A methionine set in a largely hydrophobic strand marked the site chosen on BnaC04g22280D, a protein from Brassica napus. Around it lay a second strand and a helix bearing both nonpolar and polar side chains. The binder was a miniprotein of 71 residues. All structures and outcomes described here were computed by a structure prediction model, and real binding may differ.

Target sequence: MHANNIMLMSKIDNEEAAANVDEIMEKTDAVLLARGSPGVDQKKMIDKASALGIPIVTAIQILVGQTTDDDLTNAVLDCTTDCVMLLLT

Starting binder sequence: SEEEAEDVQLKVAKNLKKRGVKRRITLLAMYKDDDDDDGDWKIAPPITYDNGNVTVIEAIWPVVDSDDDSQ

The two are predicted to dock like this:
């Protein structure tokens, strides 16, 4: 039974969060990276999370009815993480 | 809706297989009900694409819809 496991996911989407990443990764179960976050070096964040054994997730916003299958698949492949979150809006 | 989220996940996985993608990719589709824009994000059962194979991960992913014990 796994009903009581709560995943704490911390979003790193700005320079301040990136500057505090070591503290954030100590206290979180997973890290979420938003694509196109200015001032955030995503490769550096991916490398840090991987070294700590923390799952890293890249989020993609989906505009239902507007995003084509090819655009979506390309966006997923552009994420270098093994886990991609699709936010249906 | 959960059905739209599941459909999106499967469409992506189908396209990954069609392109011959060899990466292992886990897809987490999140949605809100249409009439509840201020509501919480909900998650559809995640899937894993692995070298042409798609596995539905049972809903063992913790979501913040339980009491937040802050642990």
């Amino acid at each position: 039974m796994h009903a009581n496991n709560i995943m704490l996911m911390s979003k790193i989407d700005n320079e301040e969060a990136a500057a505090n990443v070591d503290e954030i990764m100590e206290k979180t179960d997973a890290v979420l990276l938003a694509r196109g976050s200015p001032g955030v070096d995503q490769k550096k964040m991916i490398d840090k999370a991987s070294a700590l054994g923390i799952p890293i997730v890249t989020a993609i916003q989906i505009l239902v009815g507007q995003t084509t299958d090819d655009d979506l698949t390309n966006a997923v492949l552009d994420c270098t993480t093994d886990c991609v979150m699709l936010l249906l809006t | 809706s959960e059905e739209e989220a599941e459909d999106v996940q499967l469409k992506v996985a189908k396209n990954l297989k069609k392109r011959g993608v060899k990466r292992r990719i886990t897809l987490l589709a999140m949605y809100k009900d249409d009439d509840d824009d201020d509501g919480d994000w909900k998650i559809a059962p995640p899937i894993t694409y692995d070298n042409g194979n798609v596995t539905v991960i049972e809903a063992i992913w913790p979501v913040v819809d339980s009491d937040d014990d802050s642990q």

In the starting model, the binder's first strand paired with the target strand carrying that methionine, Met85. The binder's first helix lay against target Leu72, Thr73, Val76 and Leu77, with binder Arg19 forming a salt bridge to target Asp70. Trp61 and Pro62, in the binder's fourth strand, met the target around Met7. Every replacement was made in the binder, and each variant was compared with the template, the best design up to that point.

Ile60→Thr left the score essentially unchanged. Neither side chain at this fourth-strand position made a lasting contact with the target, so the move from nonpolar to polar had little to act on. The starting design remained the template.

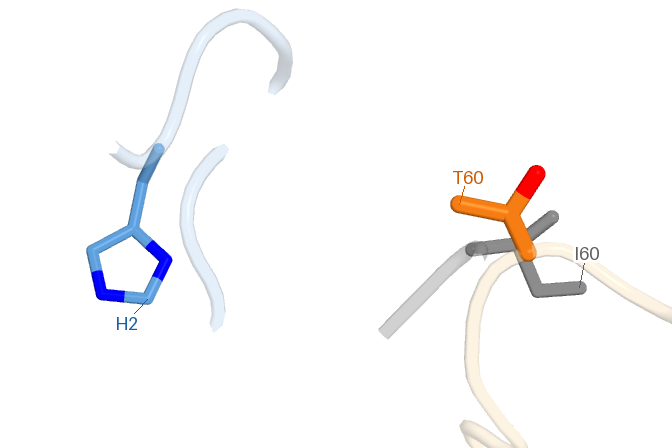
Ile60→Thr near target His2, with the old side chain in gray, the new one in orange and target residues in blue. The close-ups each come from a single predicted structure, whose polar contacts are dashed; the text follows the consensus of the predictions, so the two can differ.

Val21→Arg + Arg24→Gly + Asp69→Val also scored level with the template. In the binder's loop, Val21 had rested on target Leu77, which arginine only grazed; positions 24 and 69 contributed little before or after. Binder Arg23 traded its hydrogen bonds to the target backbone for a salt bridge with target Asp82, so gains and losses may have cancelled.

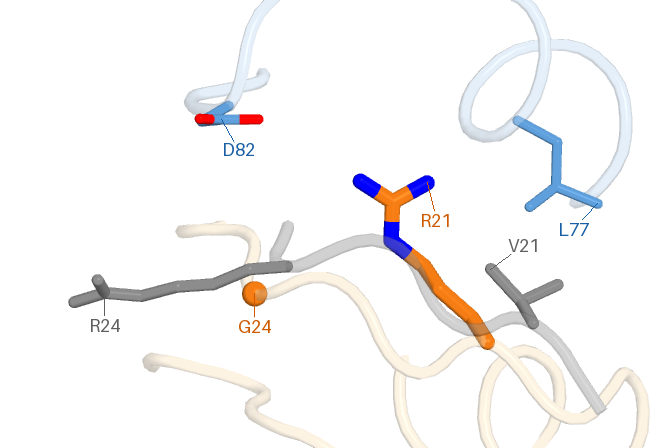
Val21→Arg and Arg24→Gly beside target Leu77 and Asp82.

Tyr31→Lys + Trp61→Tyr made no appreciable difference to the prediction. Lysine, in a loop, lay more closely against target Leu88 than tyrosine had, and the new ring at position 61 reached target Met9 as well as Met7. These added contacts brought no advantage, and the pair was not retained.

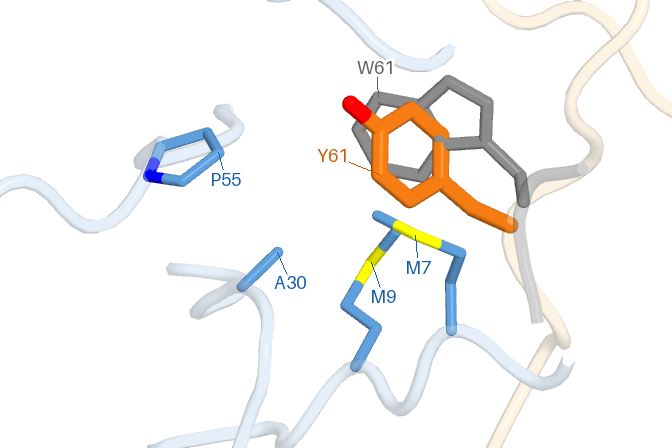
Trp61→Tyr among target Met7, Met9, Ala30 and Pro55, with the old binder superimposed on the new pose.

Pro62→Arg produced a predicted gain and became the template. Proline had leaned on target Ile6 and Met7, whereas arginine formed main-chain hydrogen bonds with target Met7 and Met9, and binder residue 60 now paired with Met7 too. Proline lacks an amide hydrogen and interrupts the bonding along a strand edge. The benefit therefore probably came from freeing the backbone to pair, more than from the added charge.

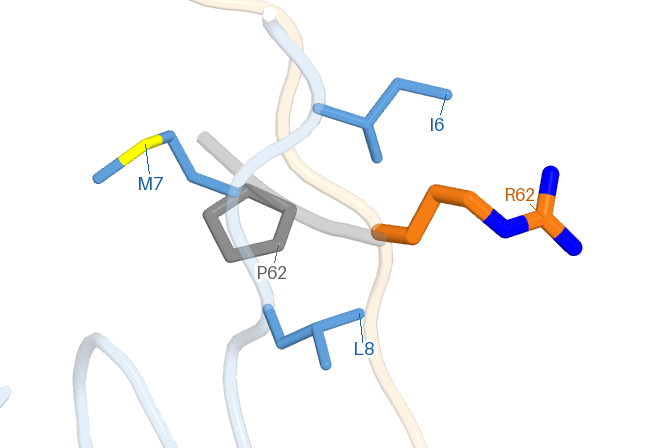
Pro62→Arg beside target Ile6, Met7 and Leu8, with the old binder superimposed on the new pose.

With Arg24→Tyr the score stayed about where it was. Both residues at this loop position merely brushed target Asp82, so the arginine apparently had no useful ionic contact to lose.

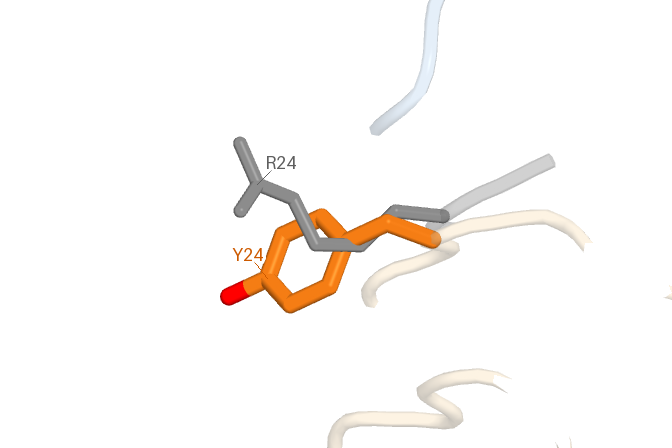
Arg24→Tyr, with no target residue near enough to be drawn.

Leu28→Met + Ala59→Gln + Ile60→Arg was predicted to bind more tightly and was carried forward. In the first strand, Met28 kept leucine's backbone pairing and its contacts with target Val57 and Met85, while extending to Met9 and Cys83, as a long, flexible, nonpolar side chain can. Gln59, in the loop before the fourth strand, hydrogen-bonded to the backbone of target Asn5 and covered Met7, which alanine had hardly reached. Arg60 added contact with target Ile6. The credit could not be divided among the three.

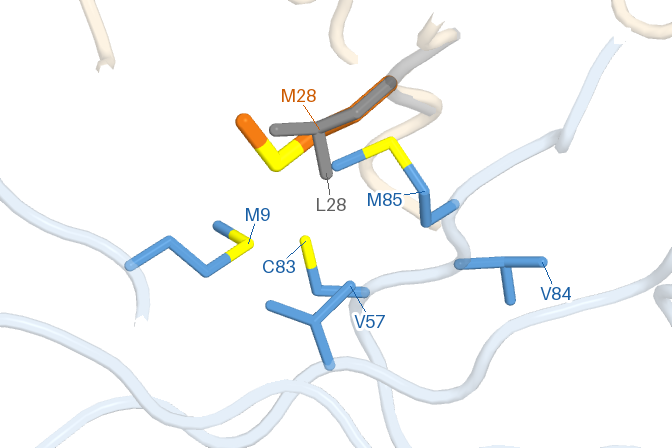
Leu28→Met among target Met9, Val57, Cys83, Val84 and Met85.

Lys11→Arg was neutral by the score. Arginine reached from the binder's helix to form a salt bridge with target Asp69, which lysine had scarcely approached. The bridge may have earned little because charged groups give up favorable contact with water when they pair.

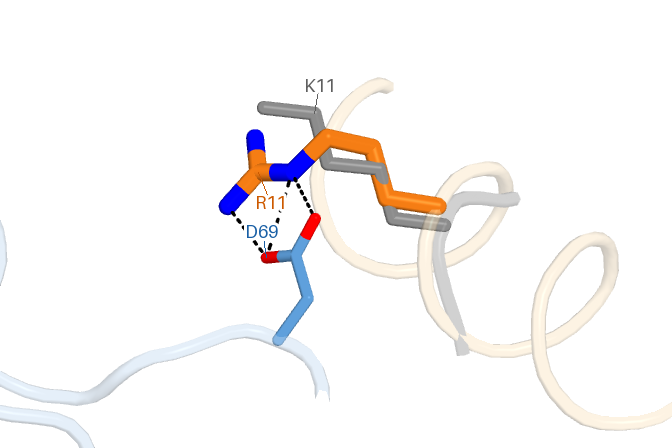
Lys11→Arg facing target Asp69.

Met30→Gly brought neither gain nor loss, and the template stood. This first-strand methionine had touched target Leu32, Met85 and Leu87; glycine gave up those contacts but preserved the main-chain bonds to target Leu86 and Leu88. Binder Trp41 came to rest on Leu87, perhaps in partial compensation. The backbone seemed to matter more here than the side chain.

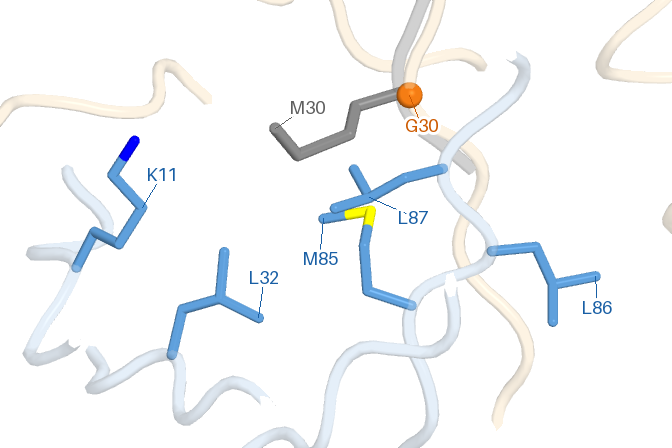
Met30→Gly near target Lys11, Leu32, Met85, Leu86 and Leu87.

Asp65→Asn scored much like the template. In the loop after the fourth strand, a salt bridge to target Lys11 became a hydrogen bond to the same residue, suggesting that a neutral polar partner served about as well.

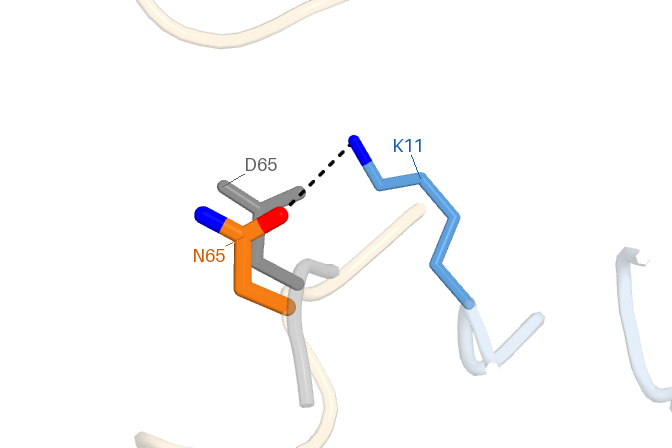
Asp65→Asn beside target Lys11.

Leu-free position 28 was changed by Met28→Val, which gave a predicted loss. Valine maintained the strand pairing and contact with target Met85, but no longer reached Met9, Val57 or Cys83. Binder Ile43 also parted from Met85. Although valine generally suits strands, it was probably too short for this hydrophobic patch.

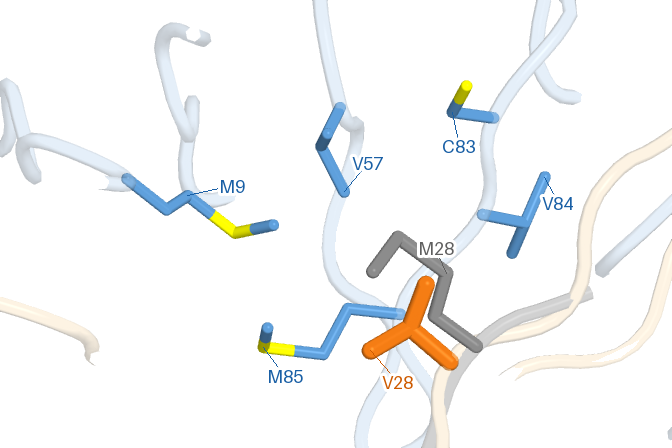
Met28→Val among target Met9, Val57, Cys83, Val84 and Met85.

Leu16→Met + Ile25→His + Ile43→Arg was inferior by the score. Helix residue 16 shifted from target Leu77 to Val76, strand residue 25 did the reverse, and loop residue 43 lost its hold on target Met85. Binder Arg23 also lost its bonds to the backbone of target Leu77 and Cys79. Bringing polar groups to nonpolar surfaces was a plausible cause, though no single replacement could be blamed.

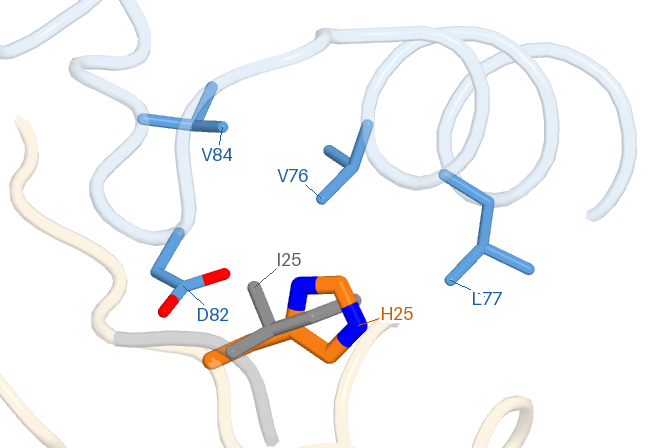
Ile25→His near target Val76, Leu77, Asp82 and Val84.

For Met30→Ala the prediction was about unchanged. Like glycine, alanine kept the main-chain bonds to target Leu86 and Leu88 while surrendering methionine's side-chain contacts. Binder Val63 now met target Leu32, again suggesting that neighbors could make up for a small residue.

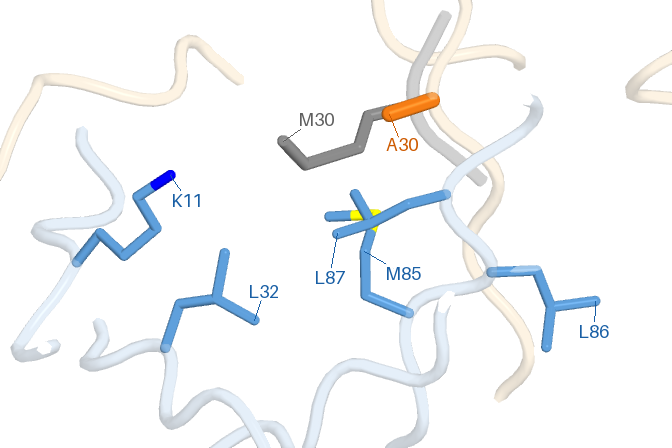
Met30→Ala near target Lys11, Leu32, Met85, Leu86 and Leu87.

Met30→Ile was predicted to bind more weakly. Isoleucine still touched target Met85 and Leu87 but missed Leu32, while binder Met28 lost target Val57 and Cys83 and binder Ile43 lost Met85. Since removing the side chain altogether had been tolerated, lost bulk was an unlikely explanation. Branching next to the backbone may instead have disturbed the surrounding packing.

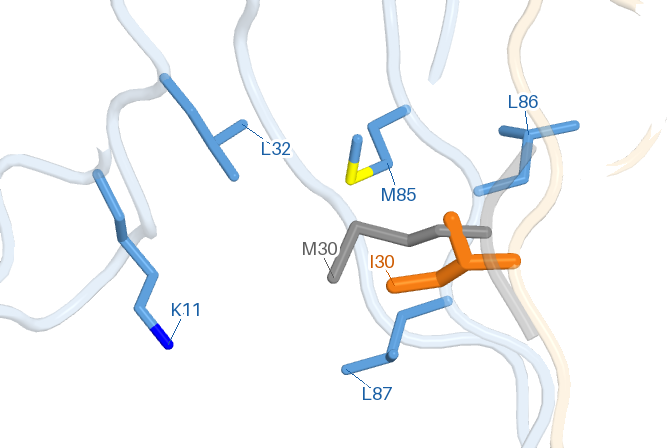
Met30→Ile near target Lys11, Leu32, Met85, Leu86 and Leu87.

Met30→Gly + Ile43→Val ranked alongside the template without displacing it. Glycine again kept the strand pairing, binder Trp41 again reached target Leu87, and the shorter valine still touched target Met85. A slightly smaller nonpolar residue seemed adequate at position 43.

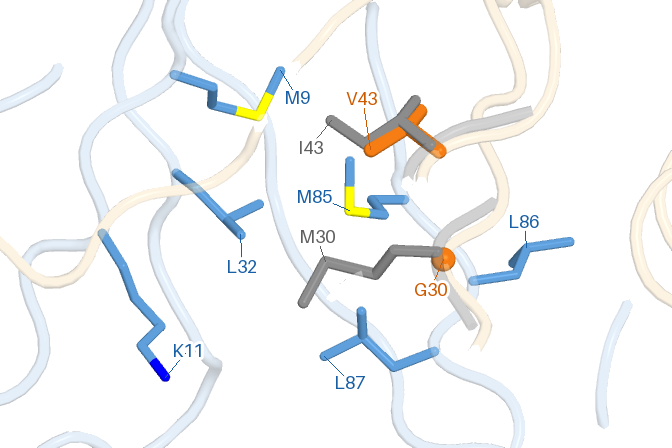
Met30→Gly and Ile43→Val near target Met9, Leu32, Met85 and Leu87.

Ile25→Leu had no clear effect on the score. This first-strand side chain moved from target Val76 toward Asp82, and binder Leu27 also left Val76. New polar contacts, from binder Asn15 to target Asp70 and from binder Arg23 to Asp82, may have offset the loss.

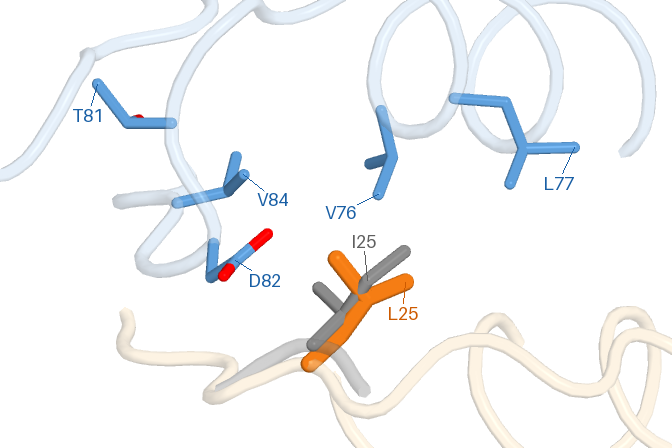
Ile25→Leu near target Val76, Leu77, Thr81, Asp82 and Val84.

A predicted loss followed Glu4→Val + Asn15→Ser + Gln59→Asn. In the binder's helix, Val4 gained contact with target Val64, and Ser15 preserved asparagine's hydrogen bond to target Thr73. Asn59, one methylene shorter than glutamine, held neither target Asn5 nor Met7. That shortening was the most evident suspect, although it was not tested alone.

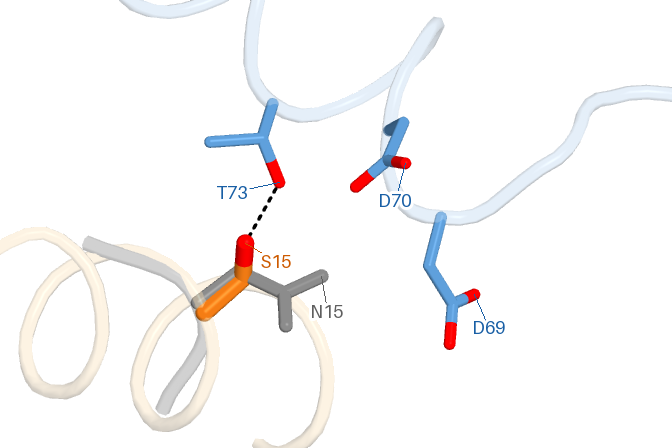
Asn15→Ser near target Asp69, Asp70 and Thr73.

Leu27→Tyr + Met28→Arg + Met30→Arg was far inferior by the score. All three lay in the first strand, whose main-chain bonds at positions 28 and 30 survived. Tyr27 shifted from target Val76 to Val84, Arg28 lost all of methionine's nonpolar contacts, and Arg30 retained only that with target Leu87. Placing two charges against a hydrophobic surface probably carried a heavy cost that strand pairing could not repay.

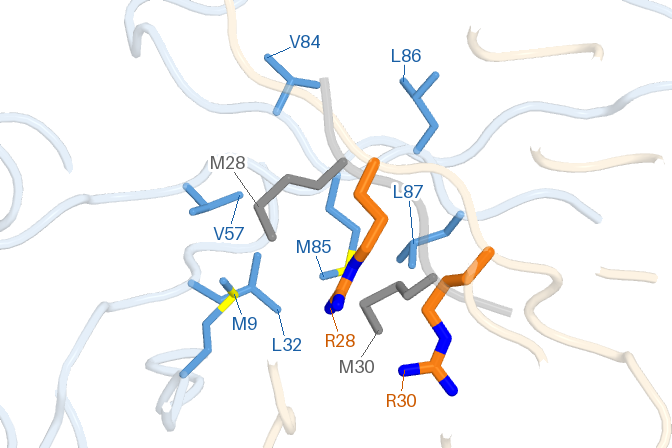
Met28→Arg and Met30→Arg near target Met9, Leu32, Val57, Met85 and Leu87.

Met30→Gly + Ser66→Pro was superior by the score and became the template. Gly30 kept its backbone pairing, and Pro66 lay against target Ile24, as serine had in this loop. Binder Trp41 gained target Leu87, and binder Arg62 gained target Leu8. Glycine alone had been neutral, which pointed to the proline or to the combination. Proline may have stiffened the loop and better suited a nonpolar partner, but the contacts did not settle the matter.

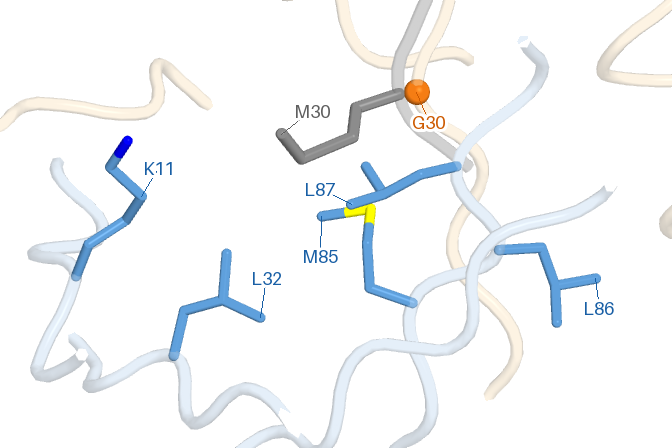
Met30→Gly near target Lys11, Leu32, Met85, Leu86 and Leu87.

Val21→Met + Ala29→Glu + Arg60→Phe was predicted to bind more weakly. Met21 stayed on target Leu77 and Phe60 kept the main-chain bond to target Met7. In the first strand, Glu29 brought a charge against target Leu88, from which binder Trp41 withdrew, and binder Gln59 lost its bond to target Asn5. The poorly matched glutamate may have contributed, but its effect was not isolated.

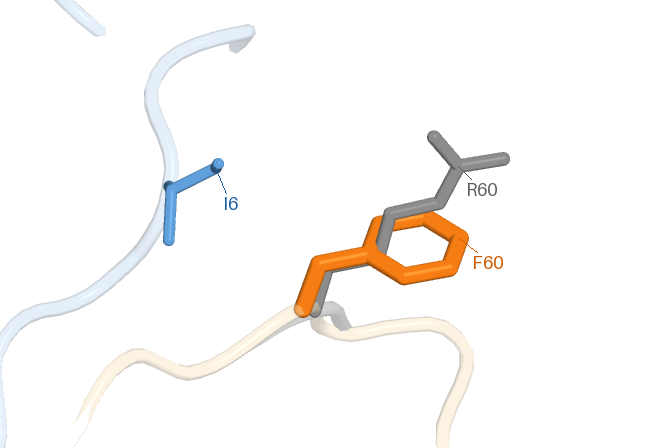
Arg60→Phe beside target Ile6.

The best design overall thus carried Leu28→Met + Met30→Gly + Ala59→Gln + Ile60→Arg + Pro62→Arg + Ser66→Pro. It showed a large predicted gain over the start, and its interface was modelled with confidence.

Final binder sequence: SEEEAEDVQLKVAKNLKKRGVKRRITLMAGYKDDDDDDGDWKIAPPITYDNGNVTVIEQRWRVVDPDDDSQ

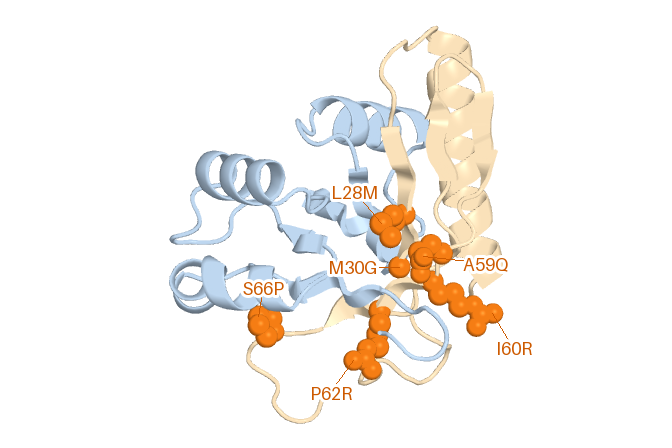
The final complex, with the target in pale blue, the binder in pale orange and side chains differing from the start as orange spheres.

The predictions favored a binder that paired with two target strands: binder positions 26, 28 and 30 with the segment from Asp82 to Leu88, and positions 60, 62 and 64 with that from Met7 to Lys11. Position 62 needed a residue able to donate a backbone hydrogen bond, and position 28 did best with a long, flexible, nonpolar side chain. Position 30 accepted glycine, alanine or methionine. Glutamine at 59 and proline at 66 belonged to favored combinations, though neither was tested alone.

Around this core, the best model kept nonpolar binder residues at 16, 21, 25 and 27 against target Val76 and Leu77, at 43 against Met85, and Trp41 against Leu87 and Leu88. An aromatic residue at 61 covered target Met7 and Met9, while binder Asn15 and Arg19 supplied polar partners for target Thr73, Asp70 and Asn74. Peripheral salt bridges made little computed difference. The predictions argued against proline at 62, valine at 28, isoleucine at 30 and, on the evidence of combined replacements, charged side chains facing the hydrophobic strand around target Met85.